# Designing a minibinder against an NTF2-related export protein

The target was an arthropod NTF2-related export protein: MTAPALNPQYDTIGKSFITQYYGFFDDVNQRGNLANFYNEEKSMMTFEGQQFLGRTKIMEKFQGLTFQKIQHLITATDCQPMFDGGIMIVVLGQLKTDDDPPHSFNQVFILKPIGDSFYLEHDIFRLALHHC

The starting minibinder was: MSREERRRYREEEERRYKRVFLNEGIEGYTPEEKANRAAFKREQKAALANPAKNAAAFMRYLRRLAREEQQ

Predicted starting complex, target first:
């Protein structure tokens, strides 16, 4: 078995993933499809400081969010390849829920290969709130 | 806006933030929230039952892109 190497397509793959991720997230009729991006044993999400292990807990958190509408507007996406074949993705953007004022956010994803696919091994989300 | 009005506004924003993002202070769901939760459950169940479509197919596509460049 050949060990994974740096992915030369890291930027294309990372940016394509980000477009699809928020496309599913922002559509209430597609948000449940996010389940297939996460793994039950290996995925971990930190969401506003709350930690969720595995697909089941991660999807339960998303189900619990009480906004009716959300839109993510991405201002920057940075991708770096990892030596295990993974891709680190850092997102800067704004999001708007319902009629609330928009909030800036930062999110970090780690994609890892698994067989003939990828999964999110890490997902870290923070609203950029200005606290002194 | 008065000092007291600004304080109330910030308290309302904090309560909204906690309810929406931290799942705090929920004493019940509105009809719209109940409908969205039901739709989410249906789509999640459908997605997990058919992993050859949508998000799972997309992740396999991304993996193929990575492999084709490693020939």
């Amino acid at each position: 078995m050949t060990a994974p190497a740096l992915n030369p397509q890291y930027d294309t793959i990372g940016k394509s993933f980000i477009t699809q991720y928020y496309g599913f997230f922002d559509d209430v009729n597609q948000r449940g499809n996010l389940a297939n991006f996460y793994n039950e044993e290996k995925s971990m999400m930190t969401f506003e400081g709350q930690q969720f292990l595995g697909r089941t807990k991660i999807m339960e958190k998303f189900q619990g969010l009480t906004f009716q509408k959300i839109q993510h507007l991405i201002t920057a996406t940075d991708c770096q390849p990892m030596f295990d074949g993974g891709i680190m993705i850092v997102v800067l953007g704004q999001l708007k829920t319902d009629d609330d004022p928009p909030h800036s956010f930062n999110q970090v994803f780690i994609l890892k290969p698994i067989g003939d696919s990828f999964y999110l091994e890490h997902d870290i989300f923070r609203l950029a709130l200005h606290h002194c | 806006m008065s000092r007291e009005e600004r304080r109330r506004y910030r308290e309302e924003e904090e309560r909204r933030y906690k309810r929406v993002f931290l799942n705090e202070g929920i004493e019940g769901y509105t009809p719209e929230e109940k409908a969205n939760r039901a739709a989410f459950k249906r789509e999640q169940k459908a997605a997990l039952a058919n992993p050859a479509k949508n998000a799972a197919a997309f992740m396999r596509y991304l993996r193929r892109l990575a492999r084709e460049e490693q020939q």

Every structure and every change in binding described here came from prediction, not measurement.

## The end of helix 1 and the turn into helix 2

Relative to the starting design, V20->L greatly weakened the predicted association with the target. V20, in the binder's first helix, had rested against target F67. Leucine is just as greasy but reaches farther, so it may have been a poor fit for the space. The mutant could not be placed on the target with confidence, which left that explanation a guess.

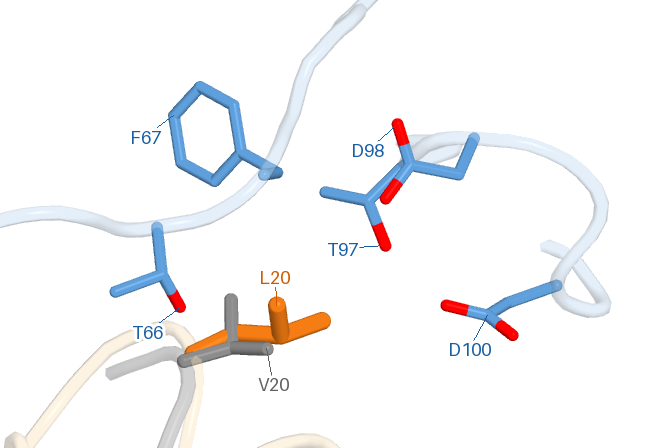
The binder's V20->L replacement, with the old side chain in gray, the new one in orange and target T66, F67, T97, D98 and D100 in blue. In every panel, a dashed line is a polar contact in that particular model; the description keeps to bonds found in a majority of the models.

Checked computationally, Y29->F looked like a wash. In the binder loop after helix 1, either ring lay against target T66, suggesting that the tyrosine hydroxyl added little. A hydrogen bond also appeared between binder Q44 and target Q63, without evident benefit. The starting design remained the current lead.

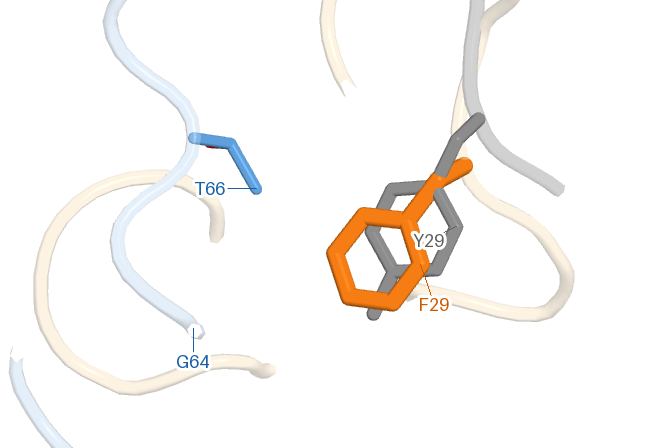
Y29->F on the binder, beside target G64 and T66.

With V20->K on the binder, predicted binding went down against the current lead. The lysine gave up valine's contact with target F67 for a backbone hydrogen bond with target T66 and a salt bridge to target D100. Meanwhile, binder R16 lost its salt bridges to target D98 and D100. The new charge seemed to compete with an existing one, at the price of a nonpolar contact.

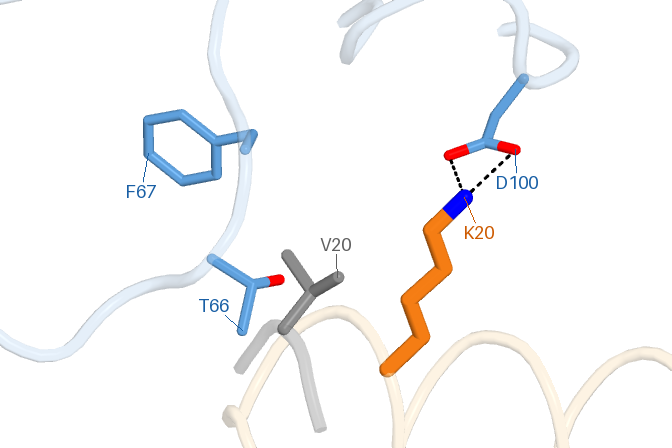
V20->K, shown with target T66, F67 and D100.

The E33->L mutant was compared with the current lead, and its modelled binding was judged worse. This helix 2 position touched target T66 as either glutamate or leucine. Contacts formed elsewhere, including binder F21 with target F125 and binder I26 with target T66, but binder R16 lost its salt bridge to target D98. That loss may have mattered, though the local contacts offered no clear explanation.

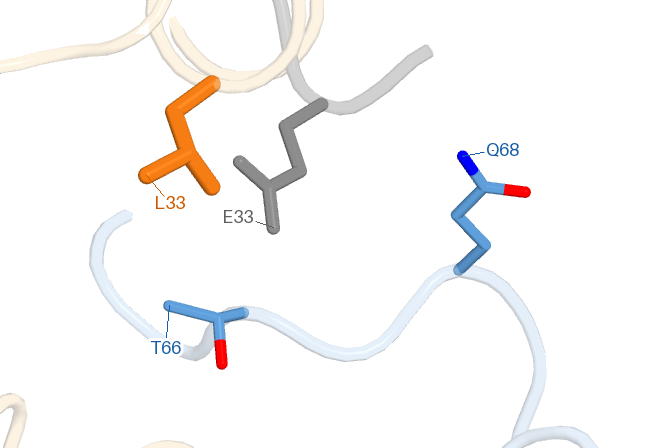
E33->L next to target T66 and Q68.

## Helices 2 and 3 and the neighboring loops

R60->A probably impaired binding, according to the prediction. The arginine, in binder helix 3, had leaned on target S117, whereas alanine only grazed target D116 and S117. No salt bridge was involved at this contact, so the arginine's value may have lain in its reach: a methyl group was apparently too short to cover the target loop.

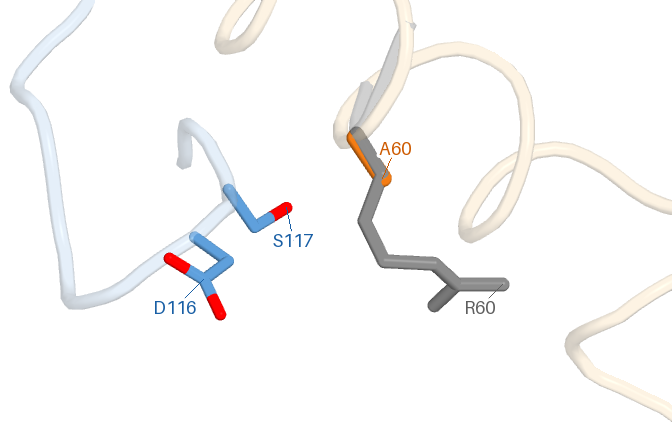
R60->A opposite target D116 and S117.

For Q44->V, the predicted outcome was a gain of affinity. In binder helix 2, glutamine had touched target G32, A35 and M59, while valine kept only G32 in this model. Elsewhere, binder E13 met target H103, binder N54 met target N33, and binder R37 added a backbone hydrogen bond with target Q63, which binder K41 no longer touched. A shorter side chain may have let the helix settle differently. The mutant became the current lead, and V44 was carried forward.

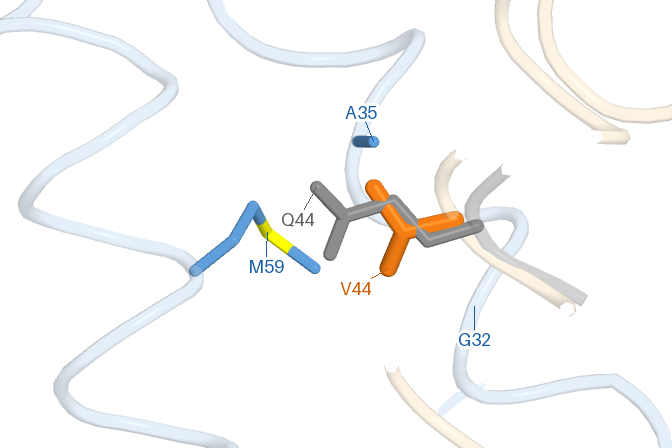
Q44->V facing target G32, A35 and M59.

Relative to this new lead, A55->Y weakened the computed association. The small alanine in binder helix 3 had nestled among target F24, N33 and F37. Tyrosine instead lay against target N36 and hydrogen-bonded to its backbone. Binder A56 lost its own contact with that residue, and binder M59 came away from target F17 and Y119. The ring probably could not fit where the methyl had, disturbing the helix around it.

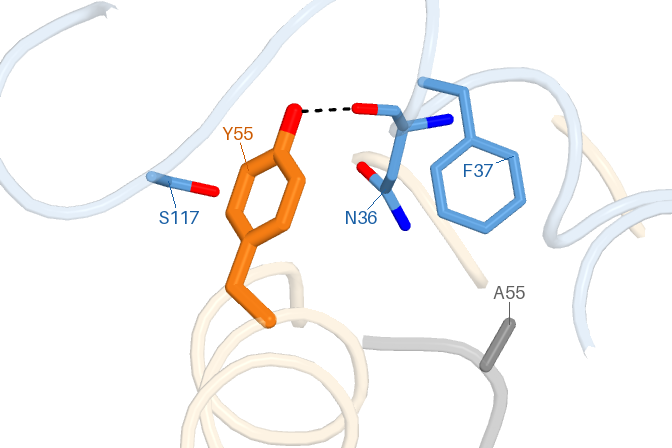
A55->Y with target N36, F37 and S117, the old binder overlaid on the new pose.

In silico, Y29->P looked like a severe downgrade. The binder's loop residue lost its hold on target T66 and found no stable partner. Binder R37 also lost its hydrogen bond to the backbone of target Q63, and binder N54 parted from target N33. Proline both removes the aromatic ring and restricts the backbone, and either effect could have unsettled the interface.

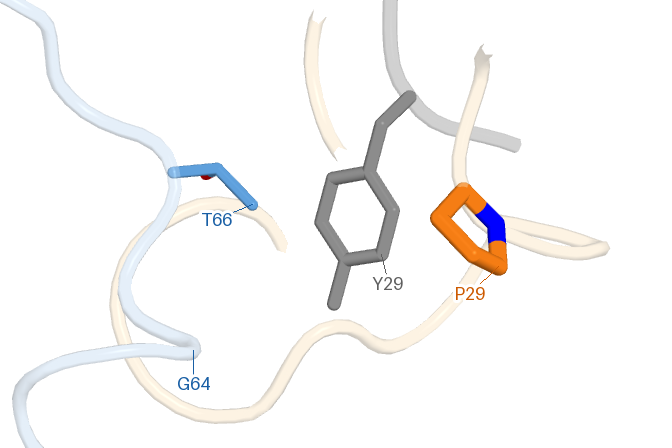
Y29->P near target G64 and T66.

N54->L on the binder brought predicted binding below that of the current lead. From the loop before helix 3, leucine kept asparagine's contact with target N33 and added target F24, while binder F21 lost touch with target T97. These contacts did not clearly explain the decline. Asparagine often suits turns better than leucine, so the loop itself may have suffered.

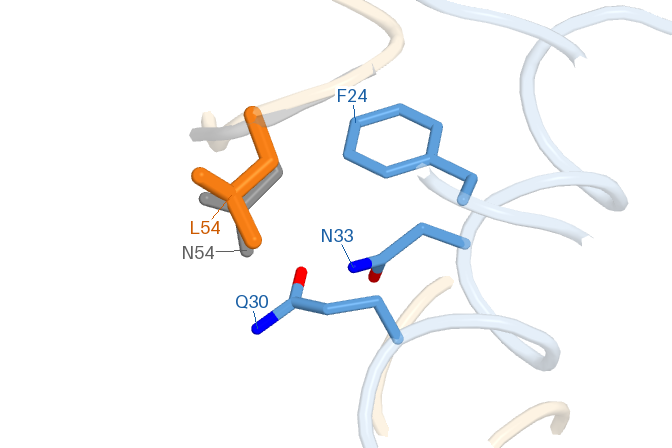
N54->L alongside target F24, Q30 and N33.

The V44->E mutant was weighed against the current lead, and its predicted binding was judged equivalent. Glutamate touched target M59 in place of target G32. The contact between binder E13 and target H103 disappeared, as did a backbone hydrogen bond between binder R37 and target Q63. Neither those contacts nor a small, nonpolar side chain therefore seemed essential to the earlier gain, whose cause remained uncertain. V44 stayed.

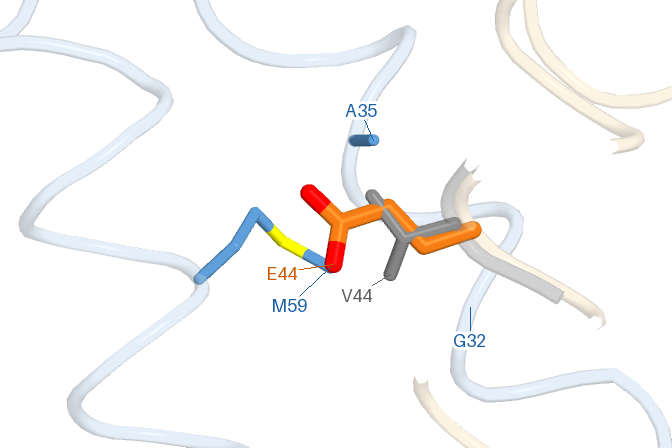
V44->E, shown with target G32, A35 and M59.

## The hydrophobic patches and their surroundings

F21->W probably improved binding, going by the models. In binder helix 1, phenylalanine had sat against F47, T97 and L127 on the target's strands. Tryptophan kept those partners and the backbone hydrogen bond with target K61, and also reached target F67, L95 and F125. Its larger ring system appeared to fill this mostly hydrophobic pocket more completely. The mutant became the current lead, carrying both W21 and V44.

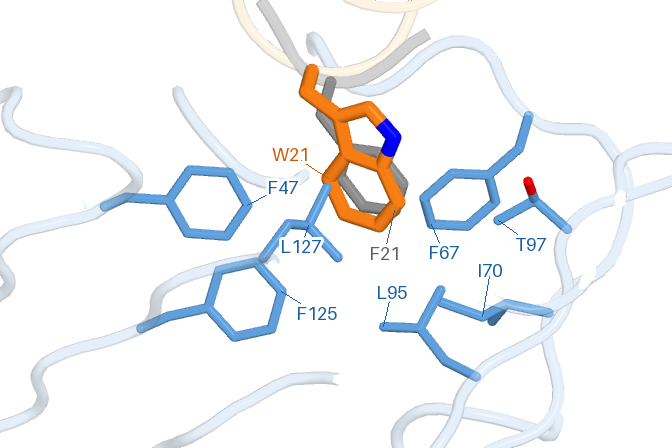
F21->W among target F47, F67, I70, L95, T97, F125 and L127.

For L62->I, the prediction was essentially no change in affinity. In binder helix 3, isoleucine retained leucine's contacts with target I13 and F118 but not F17. Nearby, binder F58 and L65 lost target F37 and I13, respectively, while binder N23 gained hydrogen bonds to target K61 and the backbone of target G64. The gains may have offset the looser packing, and the current lead kept L62.

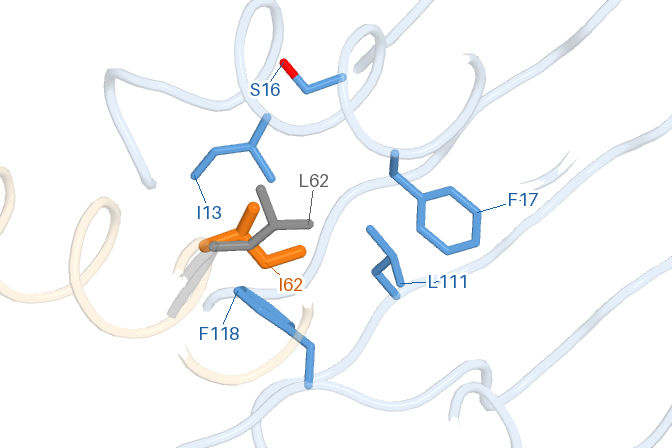
L62->I surrounded by target I13, S16, F17, L111 and F118.

Tried on the current lead with W21 in place, Y29->P sharply weakened the predicted association. Tyrosine's contact with target T66 again vanished, and proline made no lasting contact of its own. Binder R37 lost its hydrogen bonding with target Q63, and binder V44 lost the contact it made with target M59 in this lead. A better-filled pocket apparently could not make up for the altered loop.

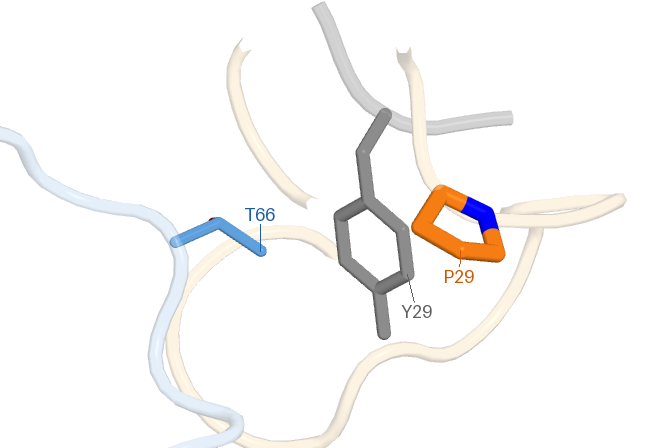
Y29->P beside target T66.

When modelled, Y17->T looked like a downgrade. The tyrosine in binder helix 1 had hydrogen-bonded to target E48 and lain across target E48, L127, L129 and H130. Threonine reached only L129. It too has a hydroxyl, but presumably needed the length of a ring to deliver it. New contacts from binder W21 to target L65 and I70 were not enough to compensate.

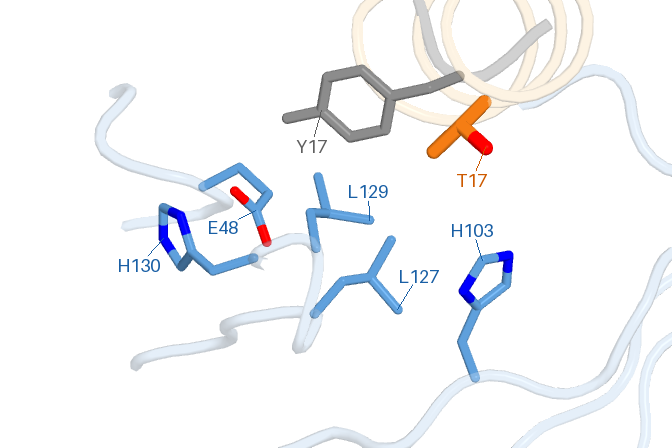
Y17->T with target E48, H103, L127, L129 and H130.

## The target surface from F24 to F37

With A55->V on the binder, computed binding fell far below that of the current lead. Valine preserved alanine's contacts with target F24, N33 and F37 and added target N36, which binder A56 lost. That modest exchange hardly explained so large a drop. Crowding was plausible, since tyrosine had also fared poorly here, and valine's branching close to the backbone may additionally have strained the start of helix 3.

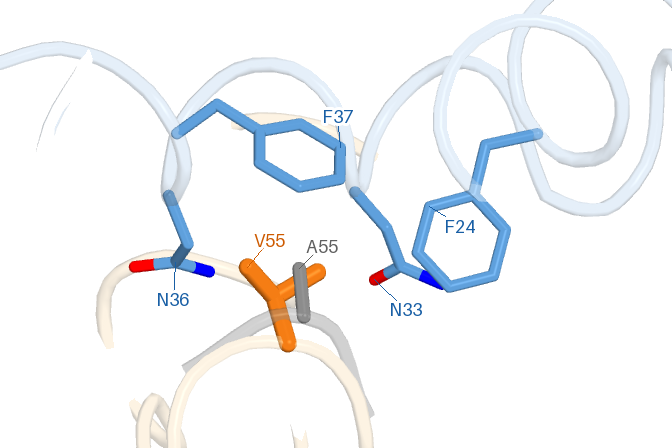
A55->V amid target F24, N33, N36 and F37.

The E43->Q mutant was set against the current lead, and its predicted binding was judged better. Glutamate, in binder helix 2, had simply rested against target N29. Glutamine kept that contact, added target G32 and hydrogen-bonded to the backbone of target V28, R31 and G32. Unlike a charged carboxylate, its amide can donate hydrogen bonds as well as accept them, which likely suited this exposed stretch of backbone. The replacement was kept.

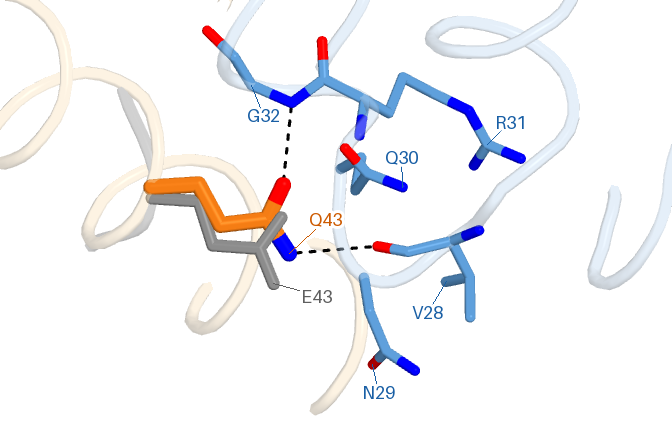
E43->Q beside target V28, N29, Q30, R31 and G32.

## The interface as a whole

The best design combined F21->W, E43->Q and Q44->V, and was predicted to bind far better than the start, in a confidently modelled complex: MSREERRRYREEEERRYKRVWLNEGIEGYTPEEKANRAAFKRQVKAALANPAKNAAAFMRYLRRLAREEQQ

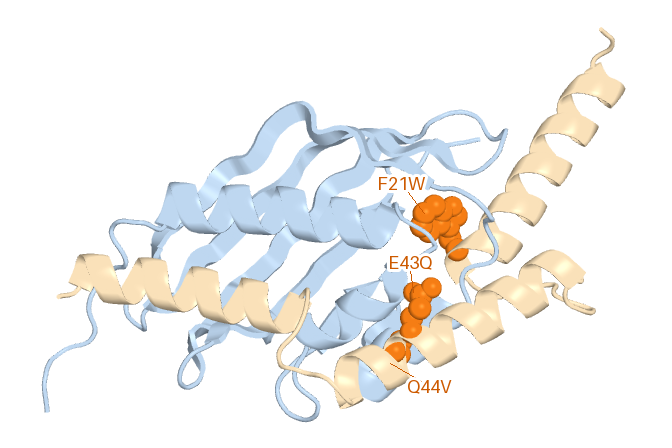
The final complex, with the target in pale blue, the binder in pale orange and the side chains changed from the start as orange spheres.

On binder helix 1, the predictions favored large aromatic side chains: tryptophan at 21 for the pocket around target F47, L95 and F125, and tyrosine at 17 to reach target E48 and L127. Beside them, they preferred a compact valine at 20 against target F67, with binder R16 paired to target D98 and D100. The following loop did best with an aromatic ring at binder position 29, either tyrosine or phenylalanine, against target T66.

On helix 2, they favored a neutral amide at binder position 43 to engage the target backbone, and valine or glutamate over glutamine at 44. On helix 3, they favored tiny alanine at 55, long arginine at 60, and either leucine or isoleucine at 62. Binder F40, F58, M59 and R63 also made broad contacts, although no replacement tested their importance.

Above all, the predictions argued against proline at binder position 29, leucine at 20 and valine at 55. They also disfavored lysine at 20, tyrosine at 55, leucine in place of the polar residues at 33 and 54, and short side chains at 17 and 60. Extra bulk improved predicted binding only at position 21, where the target seemed to have room for it.